The starting design is a 66-residue minibinder that lays two helices against a stage 0 sporulation protein A homolog from Lachnospiraceae, possibly a single domain of that protein.

Target: MSDIIIAFPNPGDSKVLRSILIKNGYSIVGVVASGAKAINLCDDIDYGIVICAYQLGDMQYMELSENINESCELLLICSPNKLNEPLSENINFLPMPFKVTELVKKVGEISDKLYYERKRKKKQTERGSKNFLTIQRAKELLIKYKKMTEPQAHKYLQSSSMKNGDTIISTAKKICLLYGGKE

Starting binder: SEEEEEEEDRLFMLIEQAMEFIADLLMGEESPNLSPEMRRMLRRLFAEFDKAEDEYEARRRARRRQ

The two are predicted to dock like this:
């Protein structure tokens, strides 16, 4: 479920948008009328959606898009006739007029995109943790079968990797194969 | 009573449908045809329904805790 910031100058519009999105299971982190406040809120969250109007009290959507946290997506809501230039590819757009169902669908699409990106990043972090555990196992095997202390096992991994032109993880995997097969 | 709870649940289902209809008027193709006075009235009505629904949800949540 994605966190949402609503950045609209008109509080009546903001209240309607907020109510629709809450009813559809989204968390509203903030409702603001200024781009500066939206940027500040965005810095405190990961993988959020900033839903904004064309013009805020202090800036237009373009400046907002350039200053929000990279992990956040921007959704611009305005009449197409306000756009004098094509939107850059990194700006999501819901043209006015729209139906409530169209708003919910569009936010859902962006939320799915963010969920996928978060899941991909988590997988990369888990891979790093798996590598750490493999290195620890190699050290344990060196301690057990080569009678090393932990600092000696660590230094052995580093030295062997440099000598053979291998990564530390590759060297650790080789040690696990040599001693971890229990034969 | 159970009958009163069912009637209340049905009422707030209708209010939720009405809120969606009002939102479609305010944001949809009919929006340019709304006078400023009508727009203010619709926003006020939406806000009152939203408040009533929040109070309904609070009562329902309190019943489930007990």
């Amino acid at each position: 479920m994605s966190d949402i910031i609503i950045a609209f100058p008109n509080p009546g519009d903001s209240k309607v948008l907020r109510s629709i999105l809450i009813k559809n299971g989204y968390s509203i982190v903030g409702v603001v009328a200024s781009g500066a406040k939206a940027i500040n809120l965005c810095d405190d969250i990961d993988y959020g959606i900033v839903i904004c109007a064309y013009q805020l009290g202090d800036m237009q959507y373009m400046e907002l898009s350039e200053n929000i946290n990279e992990s956040c997506e921007l959704l611009l809501i305005c009449s197409p006739n306000k756009l004098n230039e094509p939107l850059s590819e990194n700006i999501n757009f819901l043209p006015m007029p729209f139906k409530v169902t169209e708003l919910v669908k569009k936010v859902g699409e962006i939320s799915d995109k963010l969920y996928y990106e978060r899941k991909r990043k988590k997988k990369q972090t888990e891979r790093g943790s798996k590598n750490f555990l493999t290195i620890q196992r190699a050290k344990e095997l060196l301690i057990k079968y080569k009678k090393m202390t932990e600092p000696q096992a660590h230094k052995y991994l580093q030295s062997s990797s440099m000598k053979n032109g291998d990564t530390i993880i590759s060297t650790a995997k080789k040690i696990c194969l040599l001693y971890g097969g229990k034969e | 009573s159970e009958e009163e709870e069912e009637e209340e649940d049905r009422l707030f289902m209708l209010i939720e449908q009405a809120m969606e209809f009002i939102a479609d008027l305010l944001m949809g193709e009919e929006s340019p045809n709304l006078s400023p006075e009508m727009r203010r009235m619709l926003r006020r009505l939406f806000a009152e329904f939203d408040k009533a629904e929040d109070e309904y949800e609070a009562r329902r949540r309190a019943r489930r805790r007990q």

The binder's first helix runs from target K23, which E16 and M19 touch, to target F98, K99 and V100, which E20, D24 and M27 cover between them. E29, in the connecting loop, rests against target P97. The second helix sets R43, F46, D50 and E53 along the target helix that spans G12 to K23.

All structures and outcomes here are computed, and none is measured in an assay. Each variant is built on and compared with the template, the best design so far.

## Variant 1: R43Y

R43, on the binder's second helix, lies against target G12 and forms a salt bridge with target D13. Against the template, the R43Y variant wins on predicted affinity by a wide margin.

Y43 still covers G12, hydrogen-bonds to D13 and now also reaches target V16. Glycine leaves the helix surface open to a flat ring, so tyrosine probably buries more nonpolar area while still giving the aspartate a polar partner. R43Y enters the template.

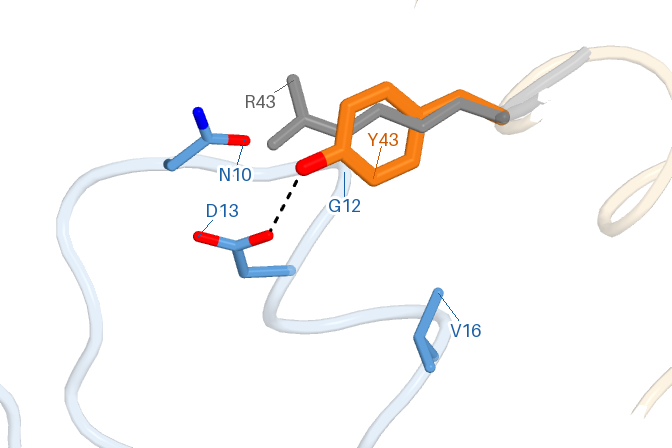
R43Y beside target N10, G12, D13 and V16, with the old side chain gray, the new one orange and the target's residues blue. In every panel, a dashed line is a polar contact in that particular model; only those that persist from model to model count as bonds in the text.

## Variant 2: E20P/D24N

In the binder's first helix, E20 leans on target V100, while D24 touches target K99 and hydrogen-bonds to the V100 backbone. Together, the swaps leave predicted affinity about where it was.

P20 only grazes V100, whereas N24 contacts both K99 and V100 and keeps the backbone bond. Elsewhere, binder D50 loses its salt bridge to target K23. Asparagine can evidently accept the same hydrogen bond without a charge, though opposing effects could be hidden in the pair. Neither swap is kept.

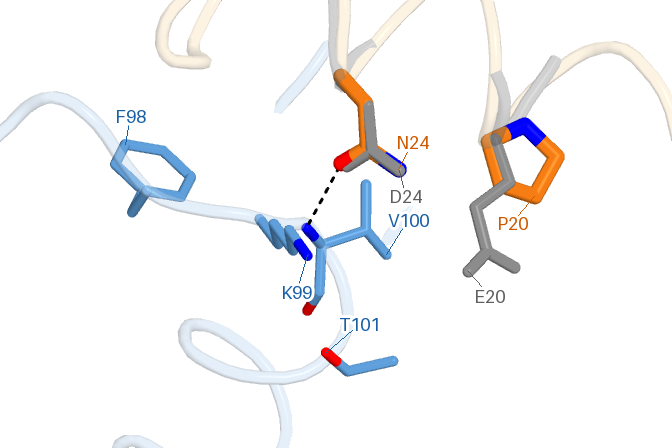
E20P/D24N near target F98, K99, V100 and T101.

## Variant 3: F46L

F46, on the binder's second helix, rests its ring against target V16 and S19. With F46L, the binder is predicted to hold the target far more loosely.

No reliable bound arrangement emerges, so the new contacts cannot be read. Leucine is hydrophobic too, but it may lack the reach and broad face needed to cover this part of the target helix. F46 stays.

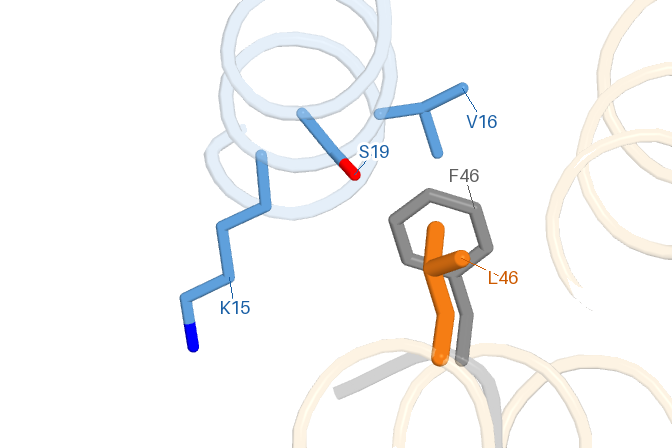
F46L beside target K15, V16 and S19.

## Variant 4: E16A

Binder E16, in the first helix, lies against target K23. After E16A, computed affinity holds.

A16 makes no lasting contact with the target. The glutamate's contact therefore seems dispensable, perhaps because other binder residues also attend to that lysine. The template is unchanged.

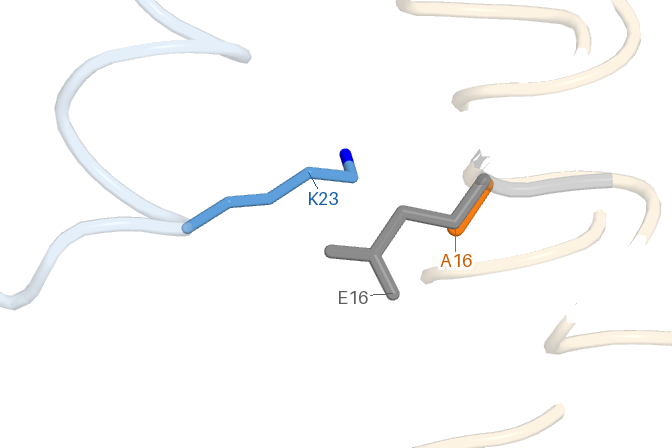
E16A near target K23.

## Variant 5: M27I

M27, at the end of the binder's first helix, nestles among target D13, V16 and F98, and its backbone hydrogen-bonds to that of F98. Against the template, M27I loses heavily on predicted affinity.

The modelled complex is too uncertain to inspect. Isoleucine branches right next to the backbone, so it may both fall short of methionine's reach and crowd the approach of the two main chains. The swap is dropped.

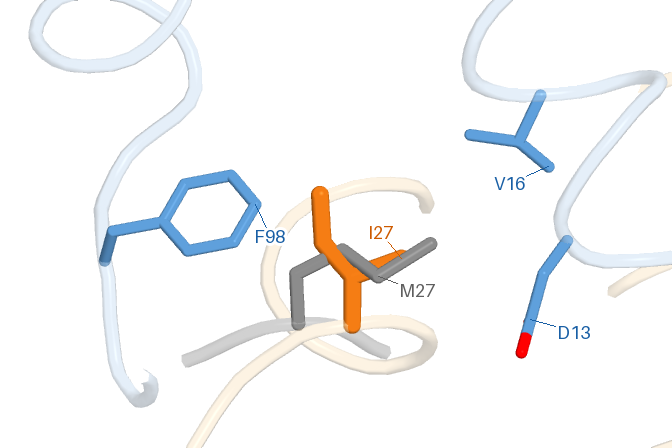
M27I among target D13, V16 and F98.

## Variant 6: M27F/E53S

Binder M27 occupies the site formed by target D13, V16 and F98, while E53, on the second helix, lies against target K23 and forms a salt bridge with it. The combined swaps raise predicted affinity.

F27 keeps methionine's contacts, including the backbone bond, and adds target L17. S53 hydrogen-bonds to K23, and binder E16 gains a salt bridge with that lysine. Fuller filling of a largely hydrophobic pocket is a plausible cause, but the ring's effect cannot be separated from the rearrangement around K23. Both swaps join R43Y in the template.

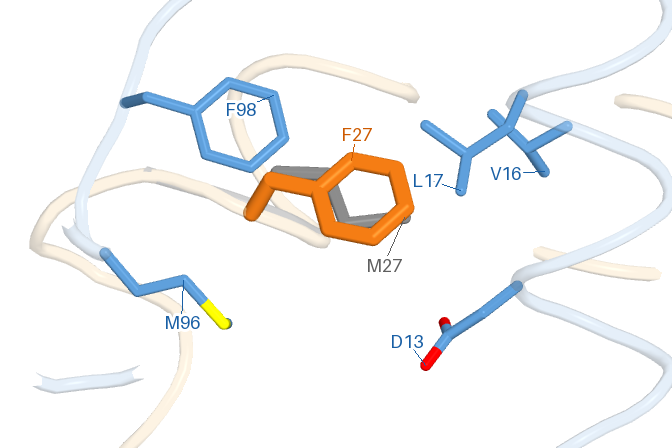
M27F among target D13, V16, L17, M96 and F98.

## Variant 7: E16R/R65A

Binder E16 now pairs with target K23, whereas R65, at the far end of the second helix, has no stable target contact. The E16R/R65A variant is expected to bind about as tightly as the template.

R16 lies against K23, and A65 remains outside the interface. Binder S53 loses its hydrogen bond to K23, but binder D54 gains a salt bridge to it. The flexible lysine seems able to change partners, which may explain why a nearby charge reversal is tolerated. Neither swap is carried forward.

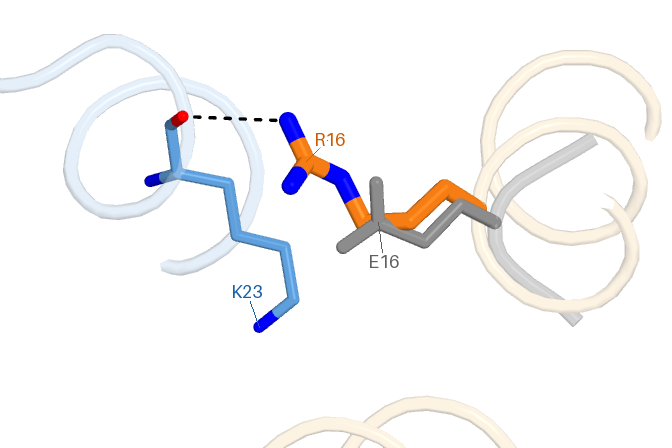
E16R beside target K23.

## Variant 8: E30A

E30 sits in the binder's loop and has no persistent contact with the target. With E30A in place, predicted affinity holds steady.

A30 does not engage the target either, so the swap probably just alters a surface facing solvent. The template keeps E30.

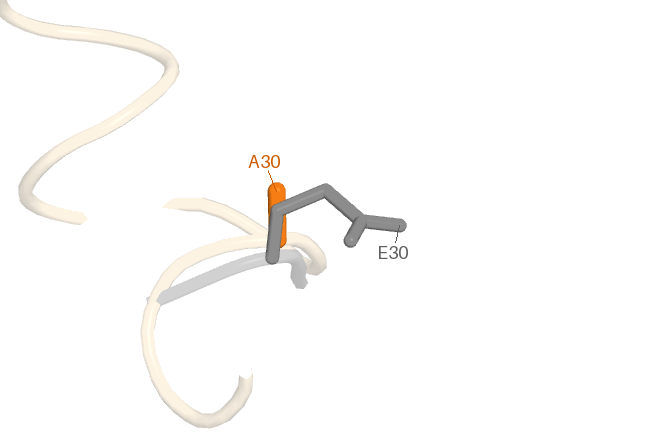
E30A, with no target residue close enough to be drawn.

## Variant 9: E20V/E29P

E20, in the binder's first helix, touches target V100, and loop residue E29 touches target P97. Against the template, E20V/E29P ties on predicted affinity.

V20 and P29 meet the same partners. These contacts probably need only a little hydrocarbon surface, which the stem of a glutamate already supplies. The pair is set aside.

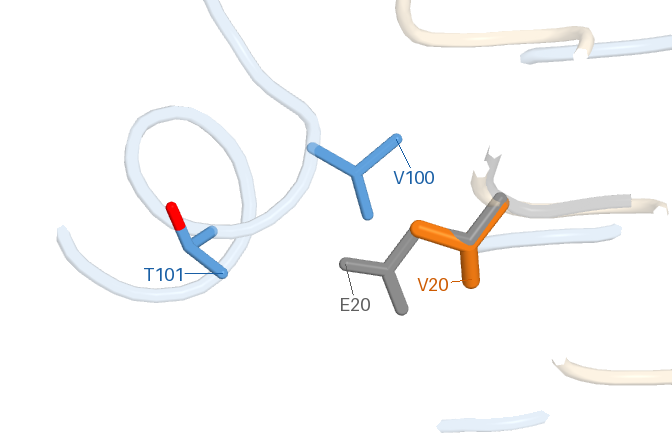
E20V near target V100 and T101.

## Variant 10: F27Q

Binder F27 contacts target D13, V16, L17 and F98 and shares a backbone hydrogen bond with F98. The F27Q swap lowers predicted affinity sharply.

The variant has no dependable placement on the target. Glutamine is about as long as methionine, which this site accommodates, so polarity is the likely problem: an amide gives up its bonds to water and finds little compensation among nonpolar side chains. F27 stays.

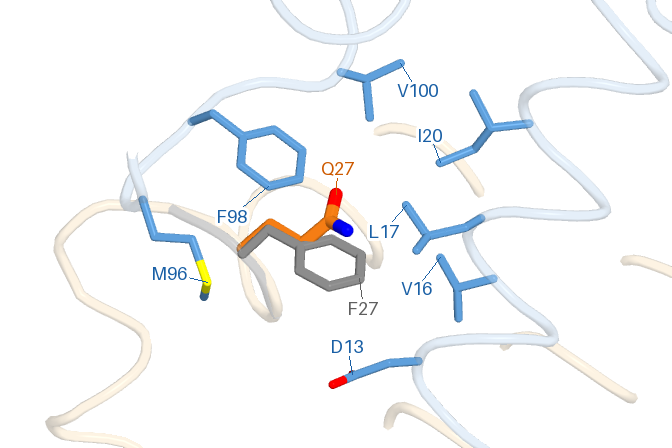
F27Q, with the variant laid onto the earlier design's pose, among target D13, V16, L17, I20, M96, F98 and V100.

## Variant 11: F27L

The ring of binder F27 spans from D13, V16 and L17 on the target helix to F98 on the target loop. With F27L, the binder is predicted to bind more loosely.

L27 retains the contact and backbone bond with F98 but loses D13, V16 and L17. Leucine branches farther from the backbone than isoleucine, which may let the main chains pair, yet it seems too short to bridge the pocket. The template keeps phenylalanine.

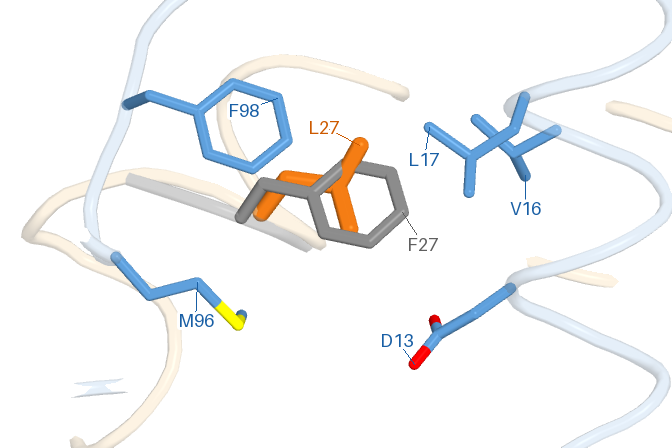
F27L among target D13, V16, L17, M96 and F98.

## Variant 12: E29P/A52I

Binder E29 rests against target P97, while A52, on the second helix, has no regular target partner. After E29P/A52I, computed affinity is essentially unchanged.

P29 stays against P97, and I52 finds no steady contact. Extra hydrophobic bulk presumably offers little where there is no target surface to bury it against. Neither swap is adopted.

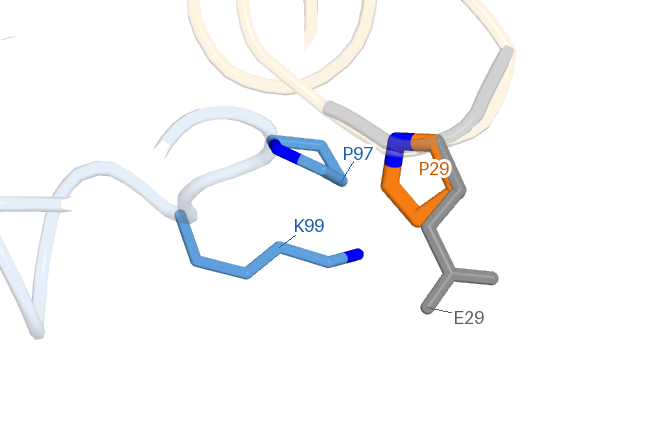
E29P near target P97 and K99.

## Variant 13: E29P

Here the only swap is at binder E29, the loop residue touching target P97. Against the template, E29P ties on predicted affinity.

P29 preserves the contact. Tested alone, the swap suggests that this position needs no charge and gains little from proline's rigidity. It also makes large cancelling effects less likely in the earlier pairs containing it. E29 remains.

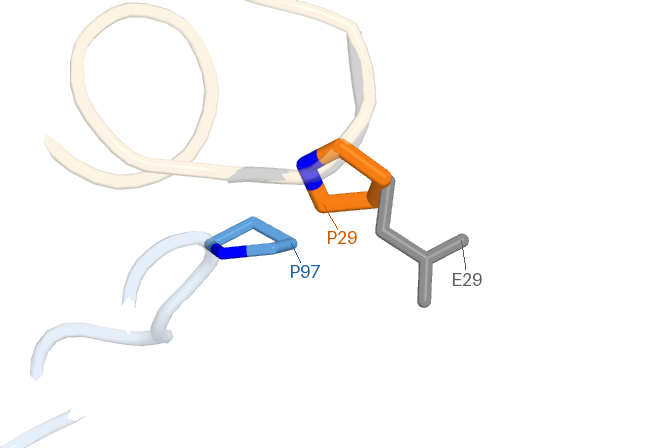
E29P beside target P97.

## Variant 14: F27V/D50Y

Binder F27 fills the pocket between target D13, V16, L17 and F98. D50, on the second helix, hydrogen-bonds to target S19 and forms a salt bridge with target K23. Together, F27V/D50Y cuts predicted affinity steeply.

No trustworthy binding geometry results. Valine is short and branched like isoleucine, while tyrosine replaces a compact charged group with a bulky neutral ring. Earlier results at position 27 make valine a reasonable suspect, but the blame cannot be divided. Both swaps are discarded.

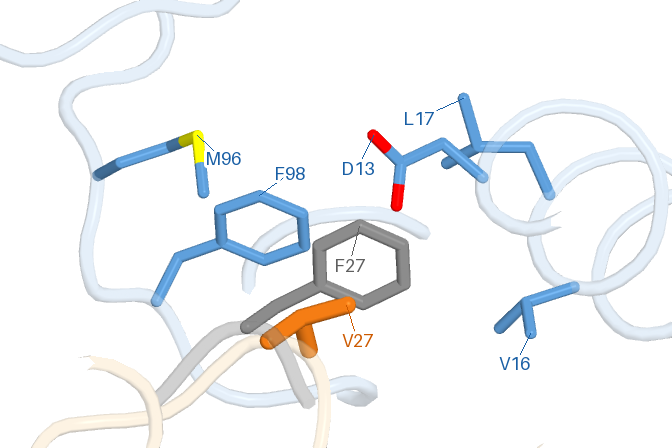
F27V among target D13, V16, L17, M96 and F98.

## Variant 15: F46A

Binder F46 covers target V16 and S19 from the second helix. As a result of F46A, predicted affinity falls a long way.

A46 hardly reaches V16, and the surrounding contacts shift. Binder E16 still touches target K23 but loses the salt bridge, binder M19 leaves K23, and binder D50 trades K23 for target R18. Binder A23 now meets target I20. Taken with F46L, this suggests that the large ring both buries surface and helps seat the binder. F46 is retained.

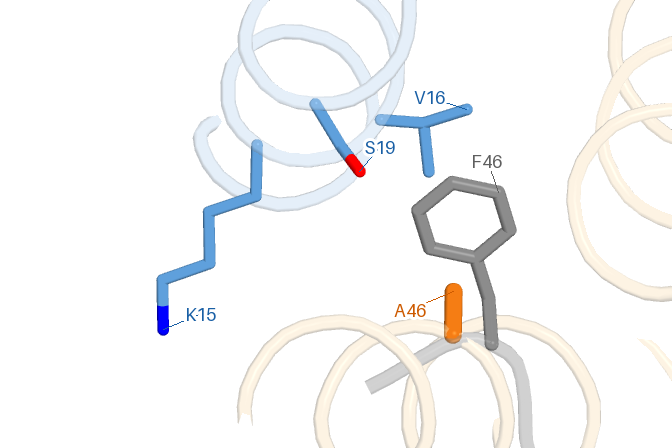
F46A beside target K15, V16 and S19.

## What this target wants

The best design is variant 6, which carries M27F/R43Y/E53S. It has a confidently modelled interface and far higher predicted affinity than the start.

Final binder: SEEEEEEEDRLFMLIEQAMEFIADLLFGEESPNLSPEMRRMLYRLFAEFDKASDEYEARRRARRRQ

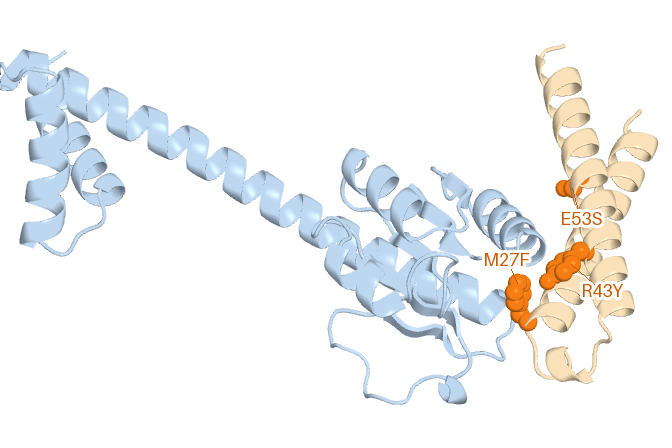
The whole final complex, with the target pale blue, the binder pale orange and the side chains that differ from the start as orange spheres.

The predictions favor aromatic side chains at binder positions 27, 43 and 46, gathered around target V16. Position 27 suits a long nonpolar residue that reaches from the target helix to F98 while preserving the backbone hydrogen bond: methionine serves, and phenylalanine features in the best design. Position 43 favors tyrosine, which covers G12 and hydrogen-bonds to D13. Position 46 favors phenylalanine over both smaller residues tried.

Around this core, the best design keeps binder D24 bonded to the target V100 backbone, D50 to target S19, and E16, D50 and S53 to target K23, although that lysine's partners appear interchangeable. Binder positions 16, 20, 29, 30, 52 and 65 tolerate the swaps tried without a predicted gain. The changes to avoid, by these predictions, are a shorter, branched or polar side chain at 27 and a smaller one at 46.